The starting design is a 73-residue minibinder that lays one of its strands alongside a strand of its target, an iron-sulfur cluster assembly accessory protein from a Gammaproteobacteria bacterium.

Target sequence: MSSSSQPITLTESAARQVAESAAQADIKDTALRFAVEKLDSGQFRYAMGFDDVNNESDLRYQSQGIDIVVAPDSIDLLDGTVMDYVELDNGEKQFVFLNPNDPNYSPASSS

Starting binder: PKRIEFEIEDYIVHIELLPGGNVKIIMEDKKGRKRLFILIGDALEFDLDFLSFVNSPERAALLKRALREFKKQ

Structure prediction before any mutation:
């Protein structure tokens, strides 16, 4: 069974917002690192950030022009994930992770 | 959007609340090097040891302290 070469990908909307955030902070020459943790409850938690830590075992690729880094422990948990930047019913925008491995994945749901 | 700045030890930490309870964090050291993090979901529910593999245990501890103070508003 082959491993995913791009476990997480970005929509164009998400990539634009990520690039805007980096530009506002004057972040240069760093890749976007994704981190995911599966809690004992089965709940997933996500974080992303730009840093200059180089780990040789990390998976590196591009999505929508953004350099991406995924640690080996996160590859299986992120496999098949698309990160989007969407507008909620109240007009606010937020990042969402559309991850089929996450039991709380509900992109069409609004509460 | 709410934005708070702290100086913790030798770092300047900027925290901004984003929609959906997400949090944007910029850490700047004395040499002007910056790190940007975006925590997705309720930032107070994060186990900040989660972030230590991205930076360092010392930075993770600083971020945890700053987030706890920020959310106590």
């Amino acid at each position: 069974m082959s491993s995913s070469s791009q476990p997480i990908t970005l929509t164009e909307s998400a990539a634009r917002q990520v690039a805007e955030s980096a530009a506002q902070a004057d972040i240069k020459d760093t890749a976007l690192r994704f981190a995911v943790e599966k809690l004992d409850s089965g709940q997933f938690r996500y974080a992303m950030g730009f840093d200059d830590v180089n780990n040789e075992s990390d998976l590196r690729y591009q999505s929508q022009g953004i350099d991406i880094v995924v640690a080996p422990d996160s590859i299986d948990l992120l496999d098949g994930t698309v990160m989007d930047y969407v507008e909620l019913d109240n007009g606010e925008k937020q990042f969402v992770f559309l991850n089929p491995n996450d039991p709380n994945y509900s992109p069409a749901s609004s509460s | 959007p709410k934005r708070i700045e702290f100086e913790i030890e030798d770092y300047i930490v900027h925290i901004e609340l984003l929609p959906g309870g997400n949090v944007k964090i910029i850490m700047e050291d004395k040499k002007g090097r910056k790190r940007l993090f975006i925590l997705i979901g309720d930032a107070l529910e994060f186990d900040l040891d989660f972030l230590s593999f991205v930076n360092s245990p010392e930075r993770a501890a600083l971020l945890k302290r700053a987030l706890r103070e920020f959310k106590k508003q």

All structures and binding effects here are computed predictions, not measurements.

The binder's Leu36, Ile38 and Ile40 form backbone hydrogen bonds with the target's Phe50, Met48 and Tyr46, respectively, while their side chains cover a largely hydrophobic surface. A binder loop follows, resting near the target's Arg45 and Ala47. Each candidate is built on the template, the best design so far, and compared with it.

The first candidate changes isoleucine 26 to leucine and phenylalanine 37 to leucine. The isoleucine rests on the target's Ala25, and the phenylalanine grazes its Met48 and Gly49. The predicted outcome for binding is no change. Both leucines make much the same contacts, as conservative swaps often do, and the template stays.

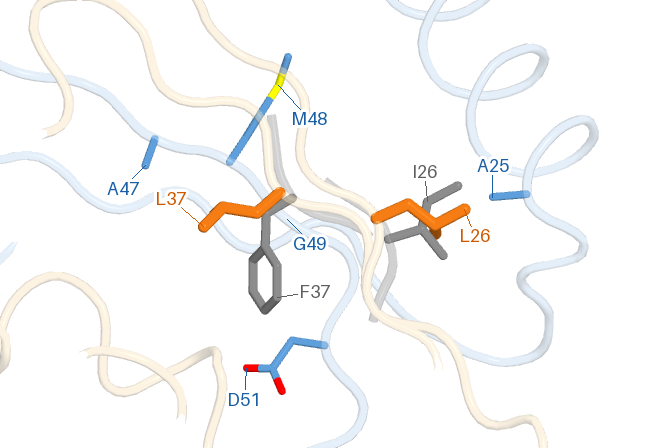
Isoleucine 26 and phenylalanine 37 to leucine near the target's Ala25, Met48 and Gly49, with old side chains gray, new ones orange and target residues blue. Here and below, any dashes link polar atoms that lie close in one sampled model; the discussion ignores those that don't recur across predictions.

Next, phenylalanine 37 to methionine replaces that lightly engaged ring alone. This variant is predicted to bind about as well. Methionine brushes the same target residues, suggesting the ring contributes little.

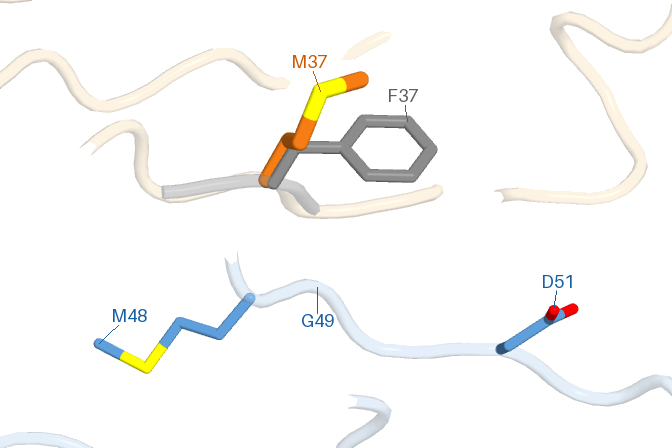
Phenylalanine 37 to methionine, by the target's Met48 and Gly49.

In the binder's loop, phenylalanine 50 to arginine removes a ring lying against the target's Ala35 and Ala47. In simulations, the variant is predicted to bind as favorably as the template. Arginine leans on the target's Glu37 instead, perhaps trading one modest contact for another.

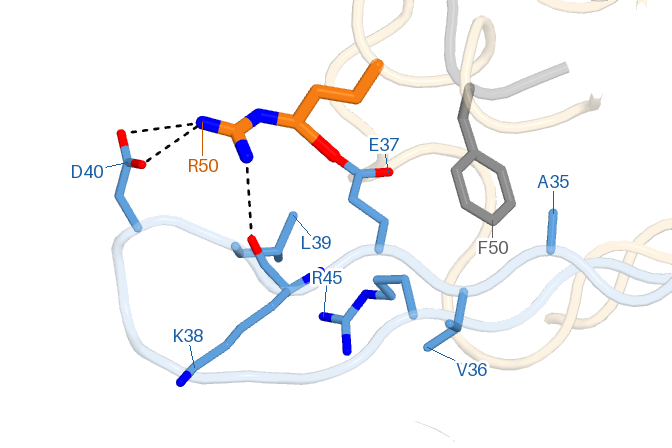
Phenylalanine 50 to arginine, near the target's Ala35 and Glu37.

Arginine 35 to glutamine alters a binder residue that forms a salt bridge with the target's Asp52. The computed result is no change in binding. Glutamine only skims the target's Ile27, Phe50 and Asp52, so the bridge looks dispensable, though new contacts in the binder's loop may compensate.

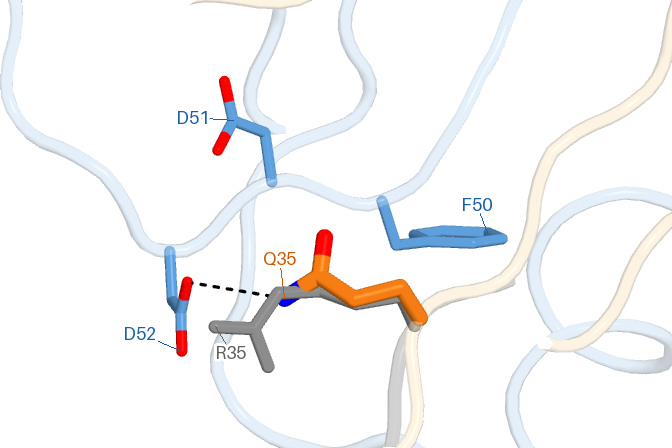
Arginine 35 to glutamine, by the target's Phe50, Asp51 and Asp52.

Asparagine 55 to glutamine lengthens a binder loop residue with no lasting target contact. The variant is expected to bind about equally well. Glutamine finds no partner either, which probably explains the indifference.

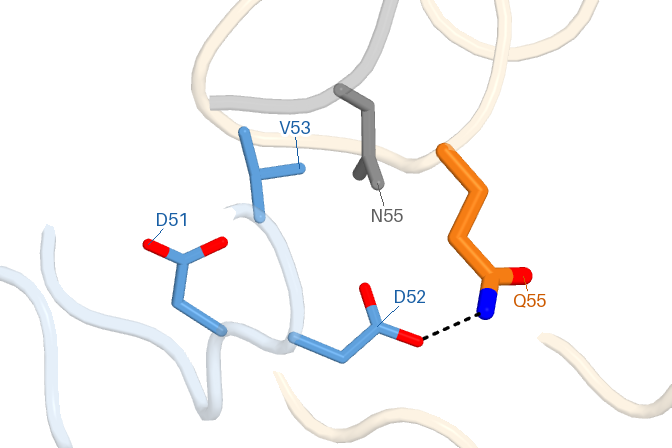
Asparagine 55 to glutamine, with the target's Asp51, Asp52 and Val53.

Phenylalanine 37 to alanine strips away the ring that grazes the target's Met48 and Gly49. Modelled binding matches the template's. The pose shifts, and the alanine's backbone hydrogen-bonds to that of the target's Phe50. This template apparently needs no large side chain here, and none of the edits so far is kept.

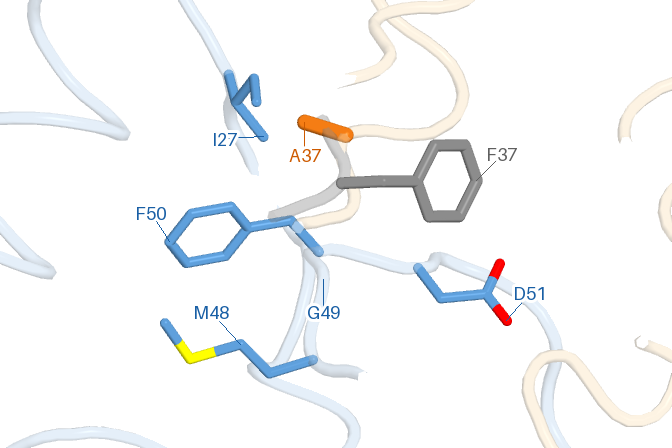
Phenylalanine 37 to alanine, along the target's Met48 through Asp51.

The next candidate pairs isoleucine 38 to phenylalanine with serine 52 to alanine. The isoleucine sits against the target's Met48 and Phe95, while the serine has no steady partner. The predicted outcome is an improvement, and this becomes the template.

Phe38 keeps the old contacts and also reaches the target's Ser21, plausibly filling the hydrophobic surface better. The binder's Ala52 and Phe53 now make backbone hydrogen bonds to the target's Arg33, and Phe53 settles against Arg33 and Ala47. Either edit could be responsible.

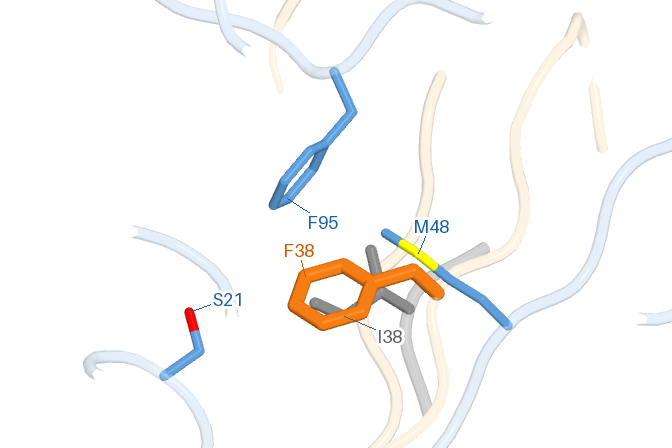
Isoleucine 38 to phenylalanine, among the target's Ser21, Met48 and Phe95.

Leucine 36 to phenylalanine comes with phenylalanine 46 to tyrosine. The leucine nestles among the target's Ser21, Ile27 and Phe50, and the phenylalanine touches its Leu39 and Arg45. The variant is predicted to bind worse. Tyr46 keeps the same partners, but the binder's Phe36 and Phe38 both lose the target's Ser21. Neighboring rings may crowd each other, although the added hydroxyl could also be at fault.

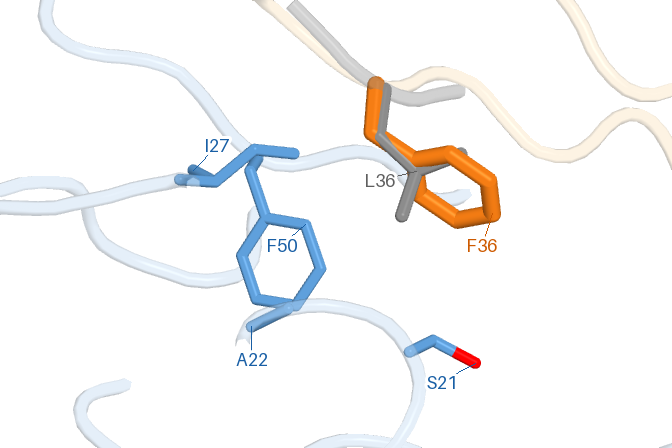
Leucine 36 to phenylalanine, beside the target's Ser21, Ile27 and Phe50.

Leucine 36 to lysine changes that same residue, between the target's Ser21, Ile27 and Phe50, by itself. In simulations of the complex, its predicted binding is far less favorable than the template's. No reliable pose emerges, so its contacts are unknown. A likely cause is the cost of burying a charge among hydrophobic side chains.

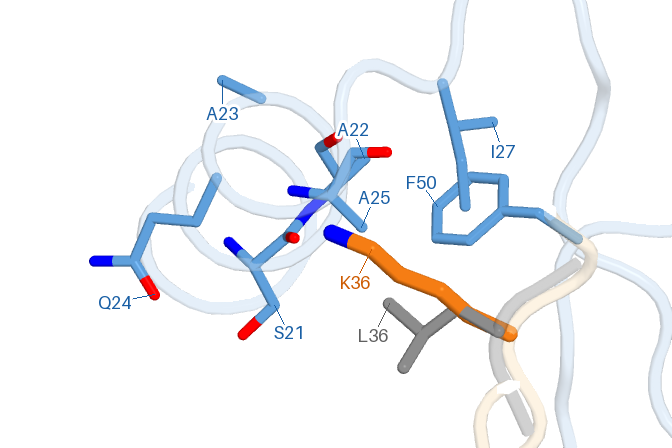
Leucine 36 to lysine, laid onto the template's pose near the target's Ser21, Ile27 and Phe50.

Another candidate combines isoleucine 40 to phenylalanine with phenylalanine 50 to lysine. In this template, the isoleucine's side chain touches only the target's Phe97, and the phenylalanine has drifted out of steady contact. Computed binding improves, and both edits enter the template.

Phe40 keeps the backbone bond to the target's Tyr46 and spreads across Tyr46, Ala47, Met48, Phe95 and Phe97. Lys50 has no stable partner, while the binder's Glu45 gains a salt bridge with the target's Arg45. A ring filling an aromatic pocket is the tempting explanation, but neither edit is tested alone.

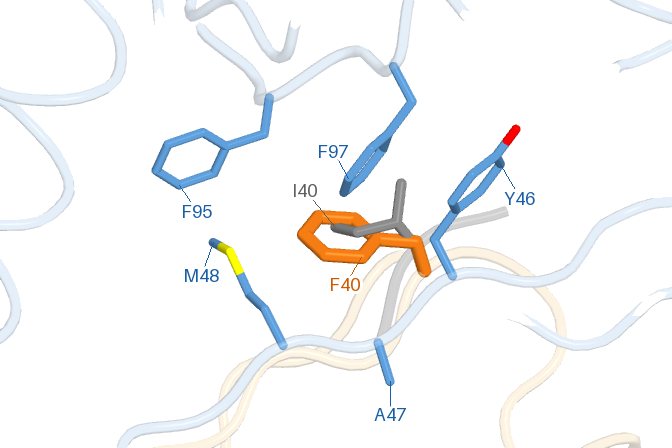
Isoleucine 40 to phenylalanine, among the target's Tyr46, Met48, Phe95 and Phe97.

Phenylalanine 40 to leucine and glutamate 45 to tryptophan replace that ring and the acid, which touches the target's Leu39 and pairs with its Arg45. The variant is predicted to bind much worse. Leu40 retains the target's Tyr46 and Phe97 but loses Ala47, Met48 and Phe95, and Trp45 finds no lasting contact. The emptier pocket and the missing salt bridge may both matter.

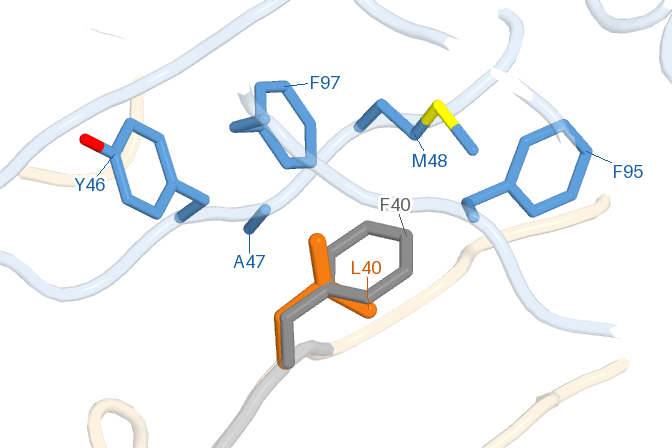
Phenylalanine 40 to leucine, facing the target's Tyr46, Met48, Phe95 and Phe97.

Arginine 35 to tyrosine revisits the binder's salt bridge with the target's Asp52. In simulations, this variant is predicted to bind more favorably, and it becomes the template. Tyrosine gives up the bridge and only brushes the target's Ile27, so the contacts do not explain the gain. Tyrosine is well suited to strands and might steady this one.

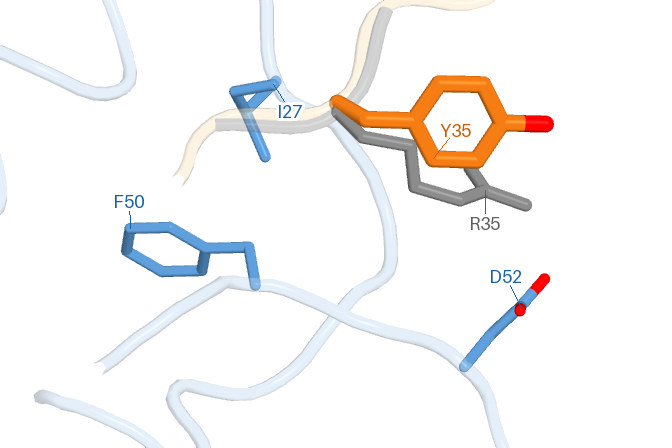
Arginine 35 to tyrosine, near the target's Ile27, Phe50 and Asp52.

Glutamate 45 to lysine is paired with phenylalanine 53 to leucine. The glutamate holds the target's Arg45, and the ring spans its Arg33, Ala47, Met48, Gly49 and Asp51. The predicted outcome is a decline. Lys45 keeps a backbone hydrogen bond but puts a positive charge where the salt bridge was. Leu53 picks up the target's Ala35 while losing Arg33, Gly49 and Asp51. Either change could be costly.

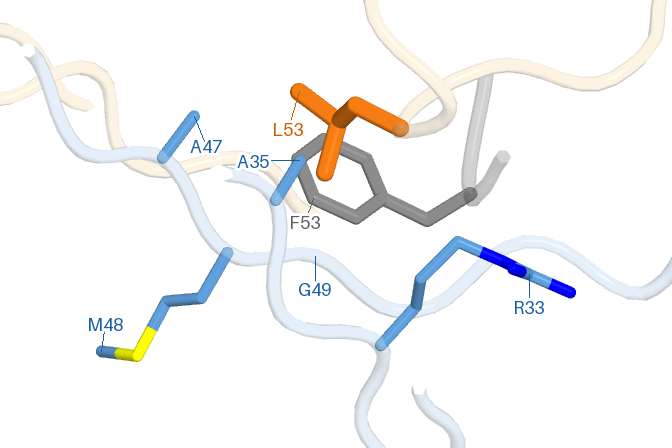
Phenylalanine 53 to leucine, with the old binder laid onto the new pose by the target's Arg33, Ala35 and Ala47.

Glycine 20 to leucine accompanies leucine 51 to methionine. The glycine just reaches the target's Gln94, and the leucine rests on its Ala47. This variant is expected to bind less well. Leu20 meets the target's Leu88, but Met51 loosens from Ala47, and the binder's Ala52 and Phe53 slip off the target's Arg33 and Asp51, respectively. That loosening may be the cost, or the other loop may need glycine's flexibility.

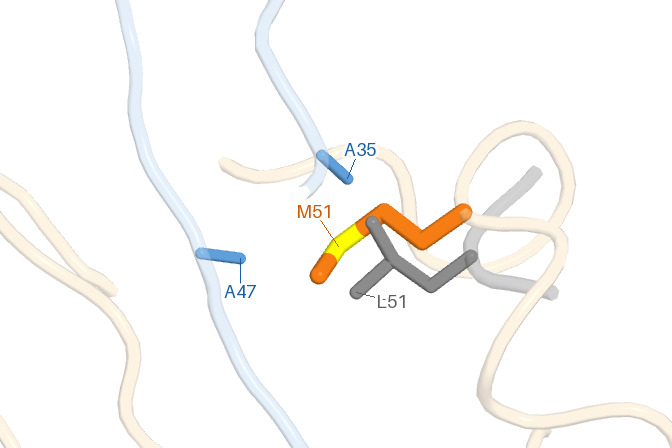
Leucine 51 to methionine, by the target's Ala35 and Ala47.

Phenylalanine 37 to tyrosine comes with aspartate 42 to asparagine. The ring skims the target's Met48, Gly49 and Phe50, while the aspartate has no steady contact. Modelled binding is less favorable than the template's. Asn42 remains unengaged. Tyr37 hydrogen-bonds to the target's Asp51, but the binder's Phe53 loses both Asp51 and Gly49, so the new bond may displace useful packing.

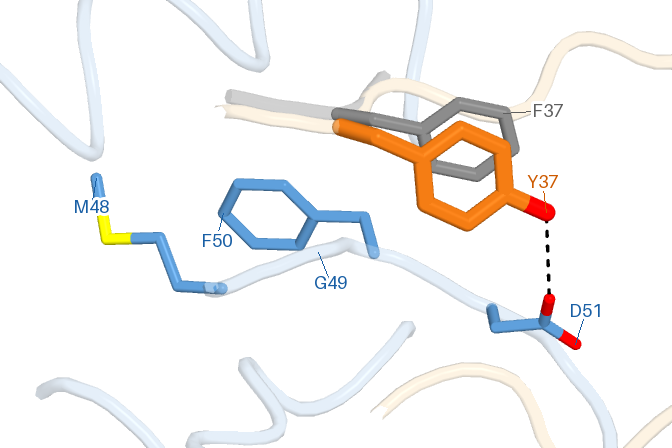
Phenylalanine 37 to tyrosine, along the target's Met48 through Asp51.

Phenylalanine 37 to tyrosine is next combined with valine 54 to isoleucine, at a binder loop position with no steady target contact. The computed result is a decline. Ile54 grazes the target's Asp51 and Tyr37 bonds to it, while the binder's Phe53 again lets it go, hinting at the same competition.

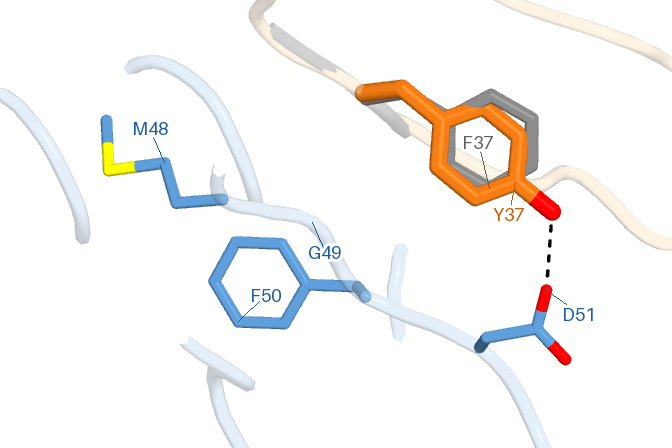
Phenylalanine 37 to tyrosine, beside the target's Gly49, Phe50 and Asp51.

On its own, phenylalanine 37 to tyrosine adds just a hydroxyl to the ring skimming the target's Met48 through Phe50. The variant is predicted to bind worse, so this edit is enough to cause a decline. Tyr37 claims the target's Asp51, and the binder's Ala52 and Phe53 lose their packing against the target's Arg33 and Asp51. Leucine, methionine and alanine, tolerated on the starting design, have no hydroxyl to compete with the loop this way.

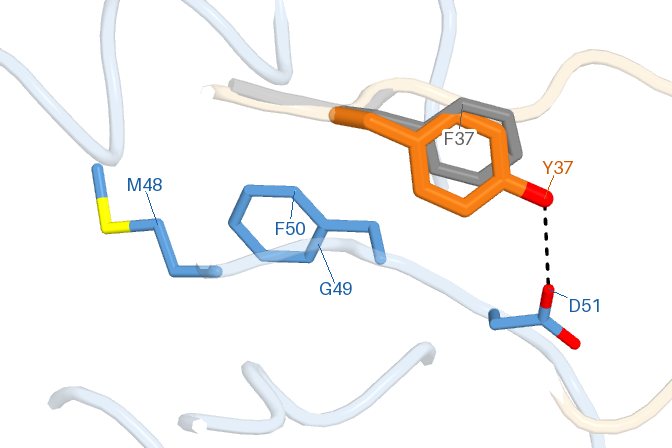
Phenylalanine 37 to tyrosine alone, with the target's Met48, Gly49, Phe50 and Asp51.

Phenylalanine 37 to tyrosine is then joined by leucine 51 to methionine, replacing the leucine on the target's Ala47. In simulations, this variant is predicted to bind less favorably than the template. Met51 moves to the target's Ala35, Val36 and Glu37, but Tyr37 still takes Asp51 and the same loop contacts vanish. The methionine apparently cannot offset the tyrosine.

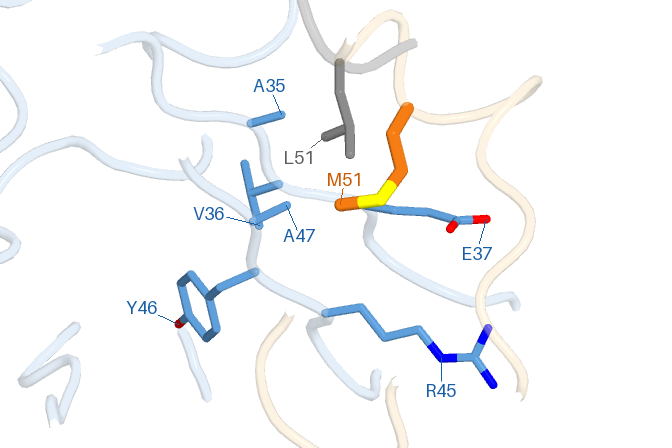
Leucine 51 to methionine, with the old binder laid onto the new pose near the target's Ala35, Glu37 and Ala47.

Valine 54 to isoleucine and serine 56 to alanine change binder loop residues that have no steady hold on the target. The predicted outcome is a large decline. Ile54 brushes the target's Asp51 and Val53, Ala56 stays unengaged, and the binder's Phe53 loses Asp51. These small shifts hardly explain such a drop, though the loop's own shape may suffer.

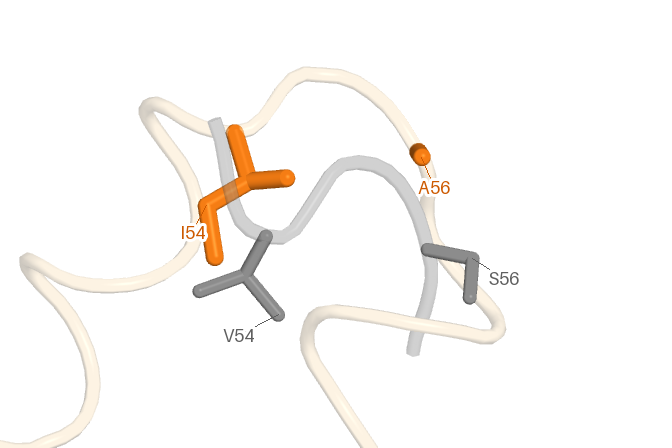
Valine 54 to isoleucine and serine 56 to alanine, with no target residue close enough to draw.

The best design is therefore the template carrying arginine 35 to tyrosine, isoleucine 38 to phenylalanine, isoleucine 40 to phenylalanine, phenylalanine 50 to lysine and serine 52 to alanine. Its interface is modelled with confidence, and it is predicted to bind far better than the starting design.

Final binder: PKRIEFEIEDYIVHIELLPGGNVKIIMEDKKGRKYLFFLFGDALEFDLDKLAFVNSPERAALLKRALREFKKQ

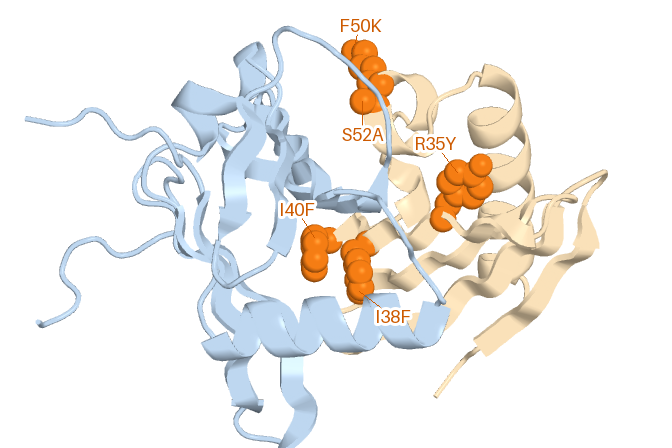
The final complex, with the target pale blue, the binder pale orange and side chains that differ from the start as orange spheres.

For this target, the predictions favor a binder strand paired with the target's Tyr46, Met48 and Phe50, carrying hydrophobic side chains of the right size. That means leucine at binder position 36, against the target's Ile27 and Phe50, and phenylalanines at 38 and 40, over its Met48, Phe95 and Phe97, though each ring arrived alongside another edit. Tyrosine is preferred at binder position 35, for reasons the contacts leave open.

In the binder's loop, the favored arrangement has Glu45 paired with the target's Arg45, Phe46 and Leu51 on its Ala47, Ala52 against its Arg33, and Phe53 stretching from Arg33 to Asp51. The predictions argue most directly against lysine at binder position 36 and tyrosine at 37. Paired edits also counsel caution about shrinking the rings at 40 and 53, replacing the acid at 45, or altering 54 and 56 together, however little those positions seem to touch.